# Editing a nanobody against RsfS

The target is ribosomal silencing factor RsfS: MESLEIAKIAAQTAHEVKADDVLILDVRDMTTVCDYFVIASAPTRIQTKDIARKMEQALEIEGVAKSRIQGRDEASWILLDYGMVVLHVFLTQEREFYDLEGRWSDAEIIFDSNTLSV

The starting binder is a nanobody, numbered sequentially along its chain: QVQLVESGGGLVQAGGSLRLSCAASGRSISSDIVAWFRQAPGKEREFVAAVSDRGNTLYADSVKGRFTISRDNAKNTVFLQMNSLKPEDTAVYYCAAMTVIGPAETPSNYDYWGQGTQVTVSS

This is the structural model for those sequences.
């Protein structure tokens, strides 16, 4: 499965389970580590855990290999590393602190749940 | 390869203020996330505040609005201004630095720790 398709499934899943401000950033021109970041947030740790679990379940159903996971227990910043696609699920205030969007501000936005267009 | 030294602790009455300093030596910490943690007797080490390499800040709910974290990269130093202190703020305060960006509230993500400075708030 291509990396963009993985990113789109993850982002659509996050949106369907009511994650806030879901983005796909195209980082291919900025780094060699991966192709896409998927970024989402929620106001509670319970919601961040649920979003991450739902993303994992959706990708597993599609036959995507298991991610490497960091931060699940604390649930303030959950990182799901699918290789060429990295998923970031934040508590809302943690998203602002780390500011991945600002660090990668030159990246093209492929998906933005607030605009309802891709 | 970096040493962190806290200072500025002491005894203060409730409602008072203290300013803690965390001075780094051995290398620049300008690219690090730097945080303050605290530990009261018989309790686990608790996140207080963090400042990112870009200057963004994060606070525990128990201190939000009362404490301000800041950094001065020219002095290789991070500060914690503590206002409106309460007896429940009594603890040893530790400075910590994280070189590889990760969750700031998790103590195990921090590579370097200071020795701690005692803050005692009397009622």

The site spans the target's helical residues Q93, E94, E96, F97, Y98, G102 and R103, strand residues Q70, W77 and L79, and nearby loops. The binder starts with I33, A50, S52, N56, L58 and A104 gathered around target F97.

All structures and binding effects here are computed, with none measured. Edits are always to the binder, and each variant is compared with the baseline, the best design so far.

1. What do R54->Y and L58->I do in CDR2? Prediction: The variant binds worse. In the baseline, R54 forms a salt bridge with target D99, and L58 rests against target E94 and F97. The variant has no reliable pose, so its contacts cannot tell us which edit is responsible.

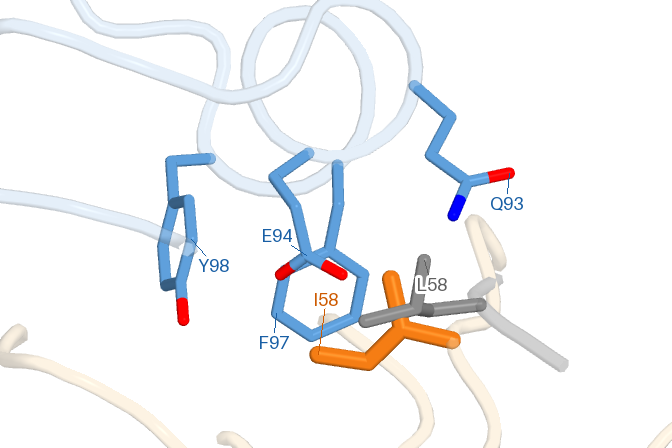
L58->I beside target Q93, E94, F97 and Y98, with the old side chain gray, the new one orange and target residues blue. In every panel, a dashed line is a polar contact in that particular model; the text counts only contacts that most of the models share.

2. How about D53->Y with Y59->F, also in CDR2? Prediction: Much worse binding is expected, and the pose is uncertain. Tyrosine cannot keep D53's salt bridge to target R103, a plausible cost, while Y59 has no lasting target contact to lose.

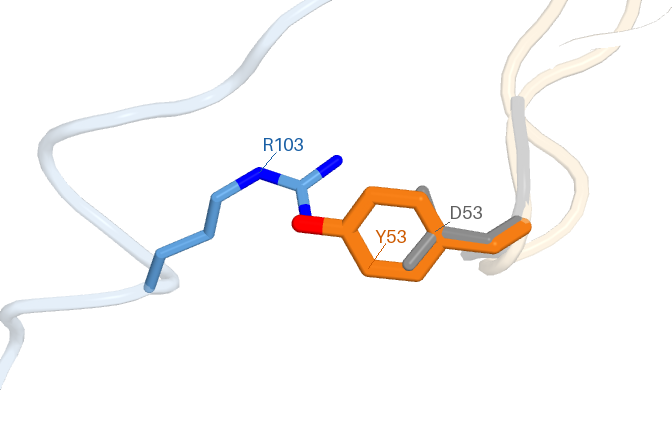
D53->Y near target R103, with the variant laid onto the baseline pose.

3. What happens with G102->D and P103->M in CDR3? Prediction: This pair binds better and becomes the baseline. Proline contacts only target W77, whereas the longer, flexible methionine also reaches Q70 and G71. Binder D102 merely grazes the target. The wider packing may explain the gain, though the edits are not separated.

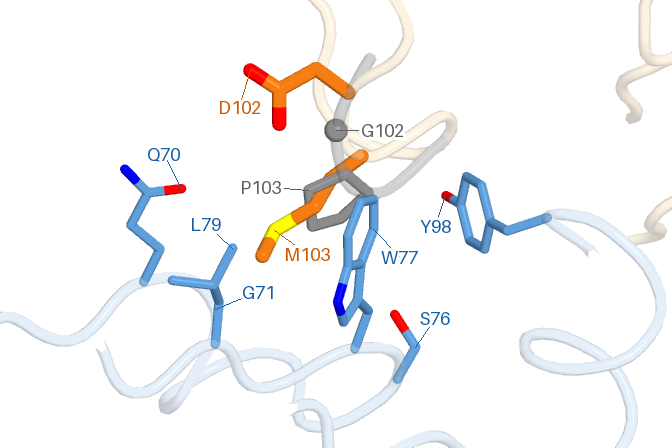
P103->M and G102->D with target Q70, G71, S76, W77, L79 and Y98.

4. What follows from L58->F and M103->I? Prediction: Binding is worse. F58 keeps leucine's contacts with target Q93, E94 and F97, but the shorter, branched I103 retains only W77. That lost reach may outweigh a salt bridge gained between binder E105 and target R45.

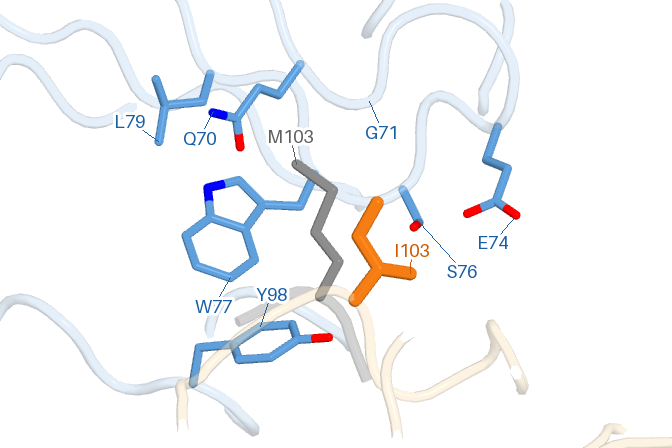
M103->I with target Q70, G71, E74, S76, W77, L79 and Y98.

5. How do S52->H and Y59->W fare in CDR2? Prediction: The variant binds far worse. H52 still lies against target F97 and adds a hydrogen bond to R103, while W59's backbone bonds to target Q93. These contacts do not explain the drop, although crowding at position 52 is possible.

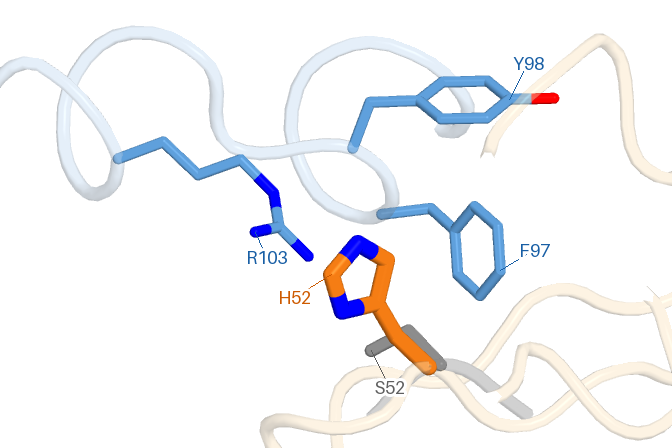
S52->H beside target F97, Y98 and R103.

6. What does M103->F do alone? Prediction: Binding is about the same, so methionine stays. Phenylalanine covers the same target residues, Q70, G71 and W77, suggesting that reach matters more than the particular hydrophobic side chain.

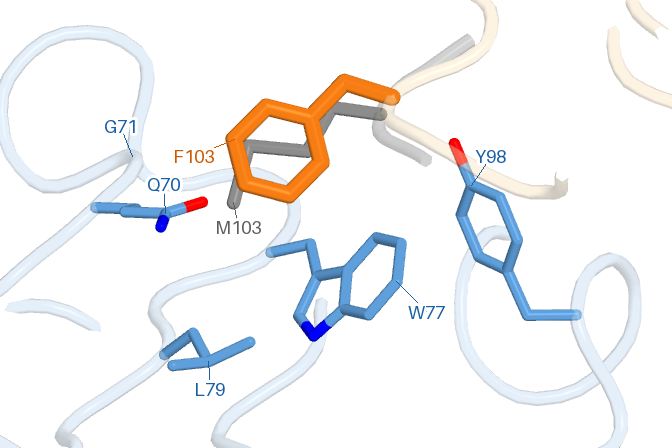
M103->F with target Q70, G71, W77, L79 and Y98.

7. And S52->F alone? Prediction: It binds far worse, with no dependable pose. Serine sits directly against target F97. Both rings tried here accompany large losses, so the space probably suits only a small side chain.

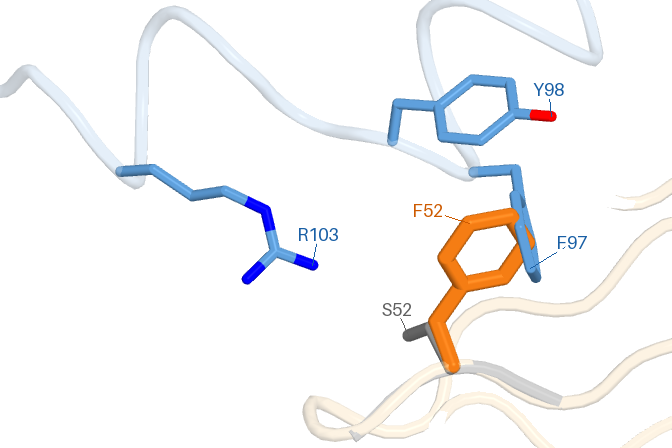
S52->F near target F97, Y98 and R103, with the variant laid onto the baseline pose.

8. What is the effect of A104->V in CDR3? Prediction: The binder is expected to bind better, and V104 is carried forward. Like alanine, valine nestles against target F97 and Y98 and makes a backbone hydrogen bond to Y98. Its extra methyl groups probably fill the space by these rings more fully.

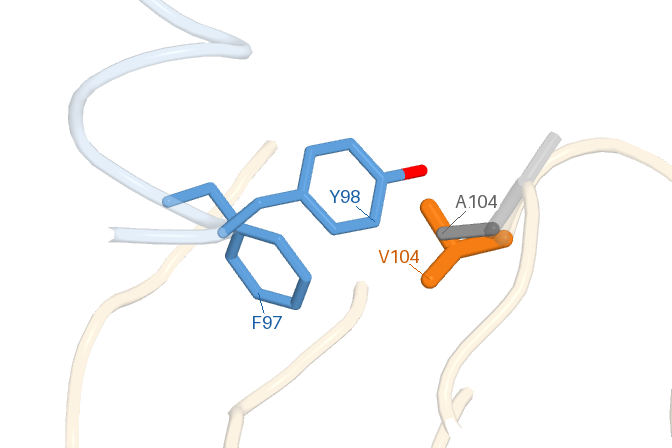
A104->V beside target F97 and Y98.

9. What about V104->S? Prediction: Far worse binding results. Serine loses the packing on target F97 and Y98 and the backbone bond, only brushing Q70 and L79. The pose moves, taking binder M103 off target Q70 and G71. A nonpolar side chain at 104 appears to anchor the loop.

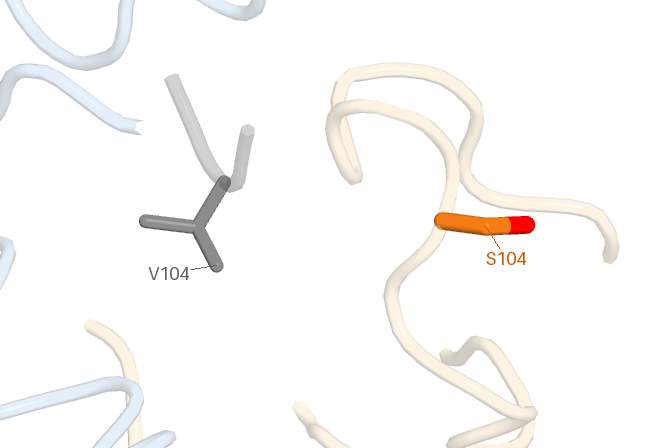
V104->S, with the old binder laid onto the new pose and no target residue close enough to draw.

10. How does L58->I combine with E105->H in CDR3? Prediction: Together they bind far worse. I58 loses target E94, while position 105 leaves that residue's like charge to meet target V33 and Q70. The binder shifts, and its framework K64 loses a hydrogen bond to target Q93. Neither edit can be blamed alone.

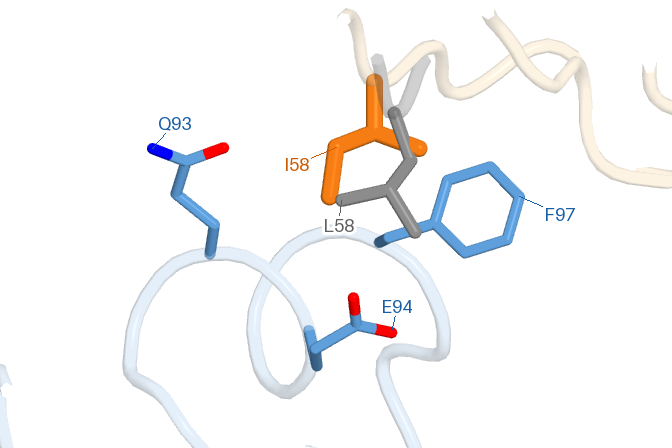
L58->I with target Q93, E94 and F97.

11. What comes of S28->T in CDR1 with R54->L? Prediction: There is little change in binding, and the baseline stands. Position 28 makes no persistent target contact either way. L54 gives up the salt bridge to target D99 but still leans on R103, so that bridge looks dispensable when the packing remains.

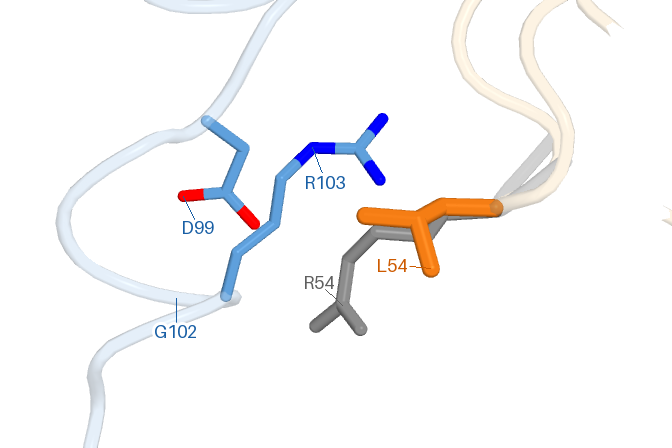
R54->L beside target D99, G102 and R103.

12. What do R54->W and E105->H do together? Prediction: This variant binds far worse. W54 trades the salt bridge for packing across target D99, G102 and R103, and H105 lands on target V33. The pose shifts, breaking hydrogen bonds from binder N56 and K64. The bulky tryptophan may contribute, but it is not tested alone.

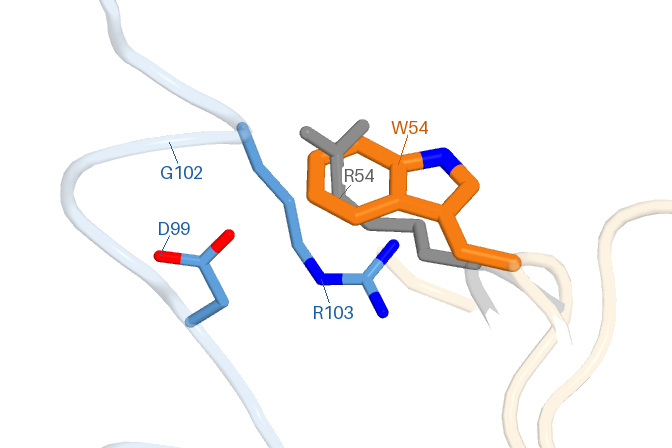
R54->W beside target D99, G102 and R103.

13. How do N56->Y in CDR2 and M103->A fare? Prediction: Worse binding is computed. Y56 lies against target E96, F97 and D99 but loses asparagine's hydrogen bonds to the E96 and F97 backbone. A103 drops target Q70 and G71 and hardly reaches W77. Either loss could matter.

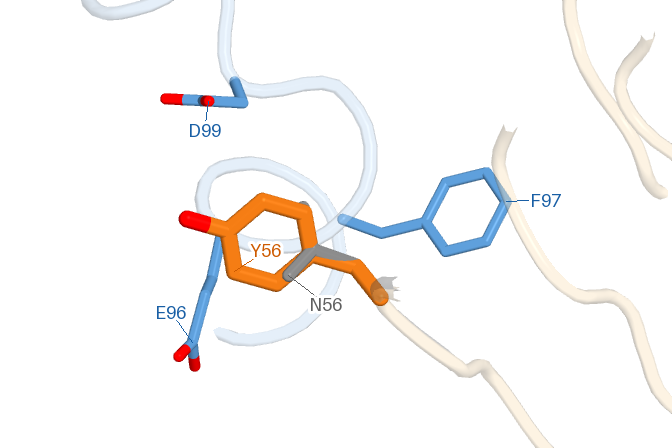
N56->Y with target E96, F97 and D99.

14. What does L58->N do by itself? Prediction: It binds far worse. Leucine spans target Q93, E94 and F97, while polar asparagine keeps only F97. The pose slips, and binder I101 leaves target Y98 and R103. Leucine's nonpolar shape seems to help seat the binder on the helix.

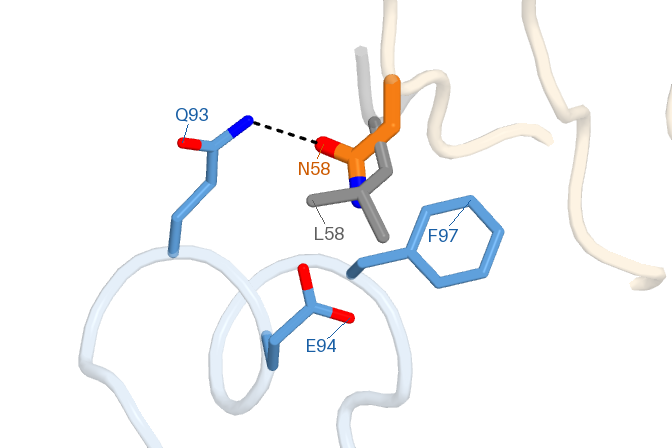
L58->N with target Q93, E94 and F97.

15. What happens with V100->G and E105->H, both in CDR3? Prediction: The pair binds better and becomes the baseline. H105 replaces a like-charge approach to target E94 with a hydrogen bond and also rests against E74, a sensible fit for an acidic patch. Position 100 has no regular target contact before or after. H105 also appears in variants 10 and 12, so any benefit seems to depend on context, and neither edit gets sole credit.

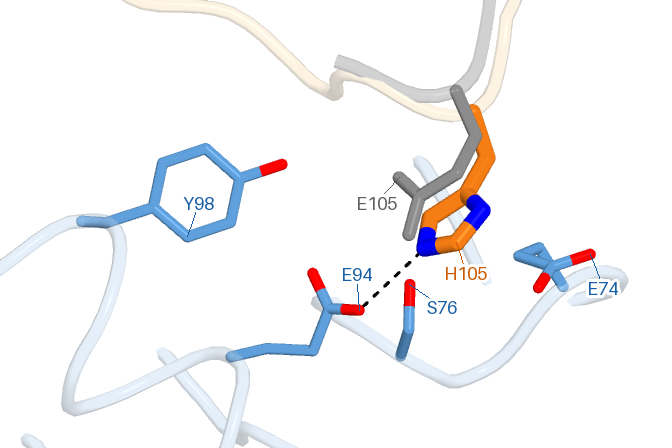
E105->H with target E74, S76, E94 and Y98.

16. What about G100->T? Prediction: Binding is essentially unchanged, and glycine stays. Neither residue holds a contact with the target, and the result suggests that glycine's flexibility is not essential here.

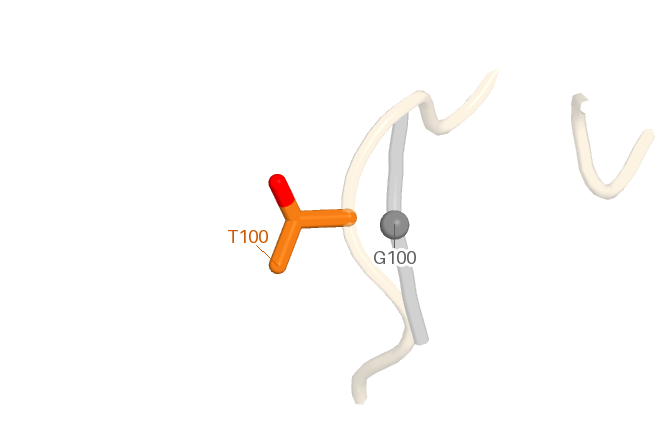
G100->T, with no target residue close enough to draw.

17. What is the effect of D53->N? Prediction: The variant binds worse. Asparagine is about the size of aspartate, but its link to target R103 is a neutral hydrogen bond instead of a salt bridge. The charge itself probably matters, consistent with variant 2.

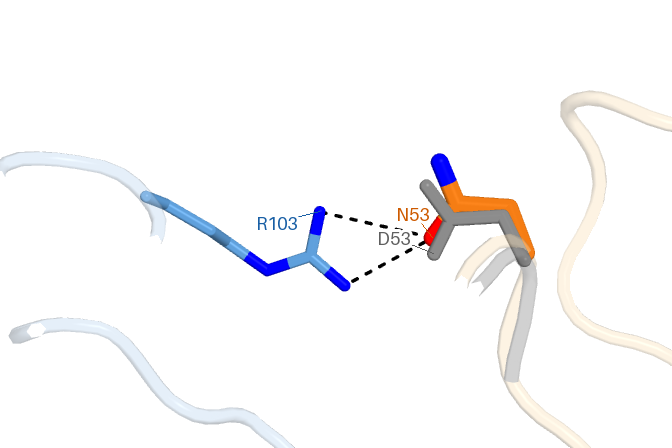
D53->N beside target R103.

18. How do R54->N and M103->L fare? Prediction: They bind far worse. N54 loses the bridge to target D99 and most of its contact with R103, while L103 keeps W77 but misses Q70 and G71. Binder I101 gains contact with target W77 and binder D102 a backbone bond to target Y98, apparently too little to compensate.

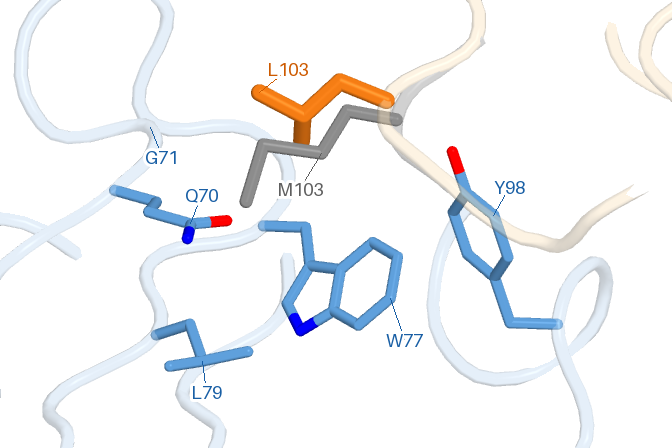
M103->L with target Q70, G71, W77, L79 and Y98.

The best design is variant 15, carrying V100->G, G102->D, P103->M, A104->V and E105->H, all in CDR3. It has a confidently modelled interface and is predicted to bind far better than the start.

Its sequence is: QVQLVESGGGLVQAGGSLRLSCAASGRSISSDIVAWFRQAPGKEREFVAAVSDRGNTLYADSVKGRFTISRDNAKNTVFLQMNSLKPEDTAVYYCAAMTGIDMVHTPSNYDYWGQGTQVTVSS

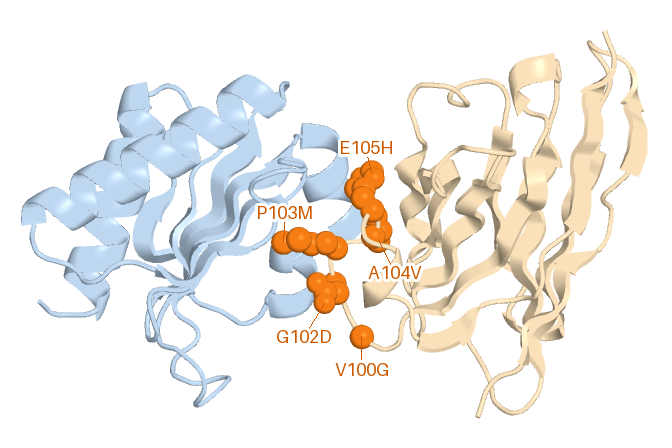
The final complex, with the target pale blue, the binder pale orange and side chains that differ from the start as orange spheres.

## What this target wants

The predictions favor a close, largely nonpolar fit around target F97 and Y98. On the binder, that means valine at 104, leucine at 58 and a small residue at 52, with N56 bonding to the helix backbone. I33, A50, I101 and K64 also carry the interface, but are never varied.

Binder position 103 does best with a hydrophobic side chain that spans target Q70, G71 and W77, such as methionine or phenylalanine. Target R103 favors a negative charge at binder 53 and seemingly packing from arginine or leucine at 54. Histidine at binder 105 can suit target E74 and E94, though its only predicted gain comes alongside V100->G.

The predictions argue against rings at binder 52, small polar residues at 58 or 104, and removing the charge at 53. Shorter reach at 103 and aromatics at 54 also look risky, though those edits are only seen in pairs.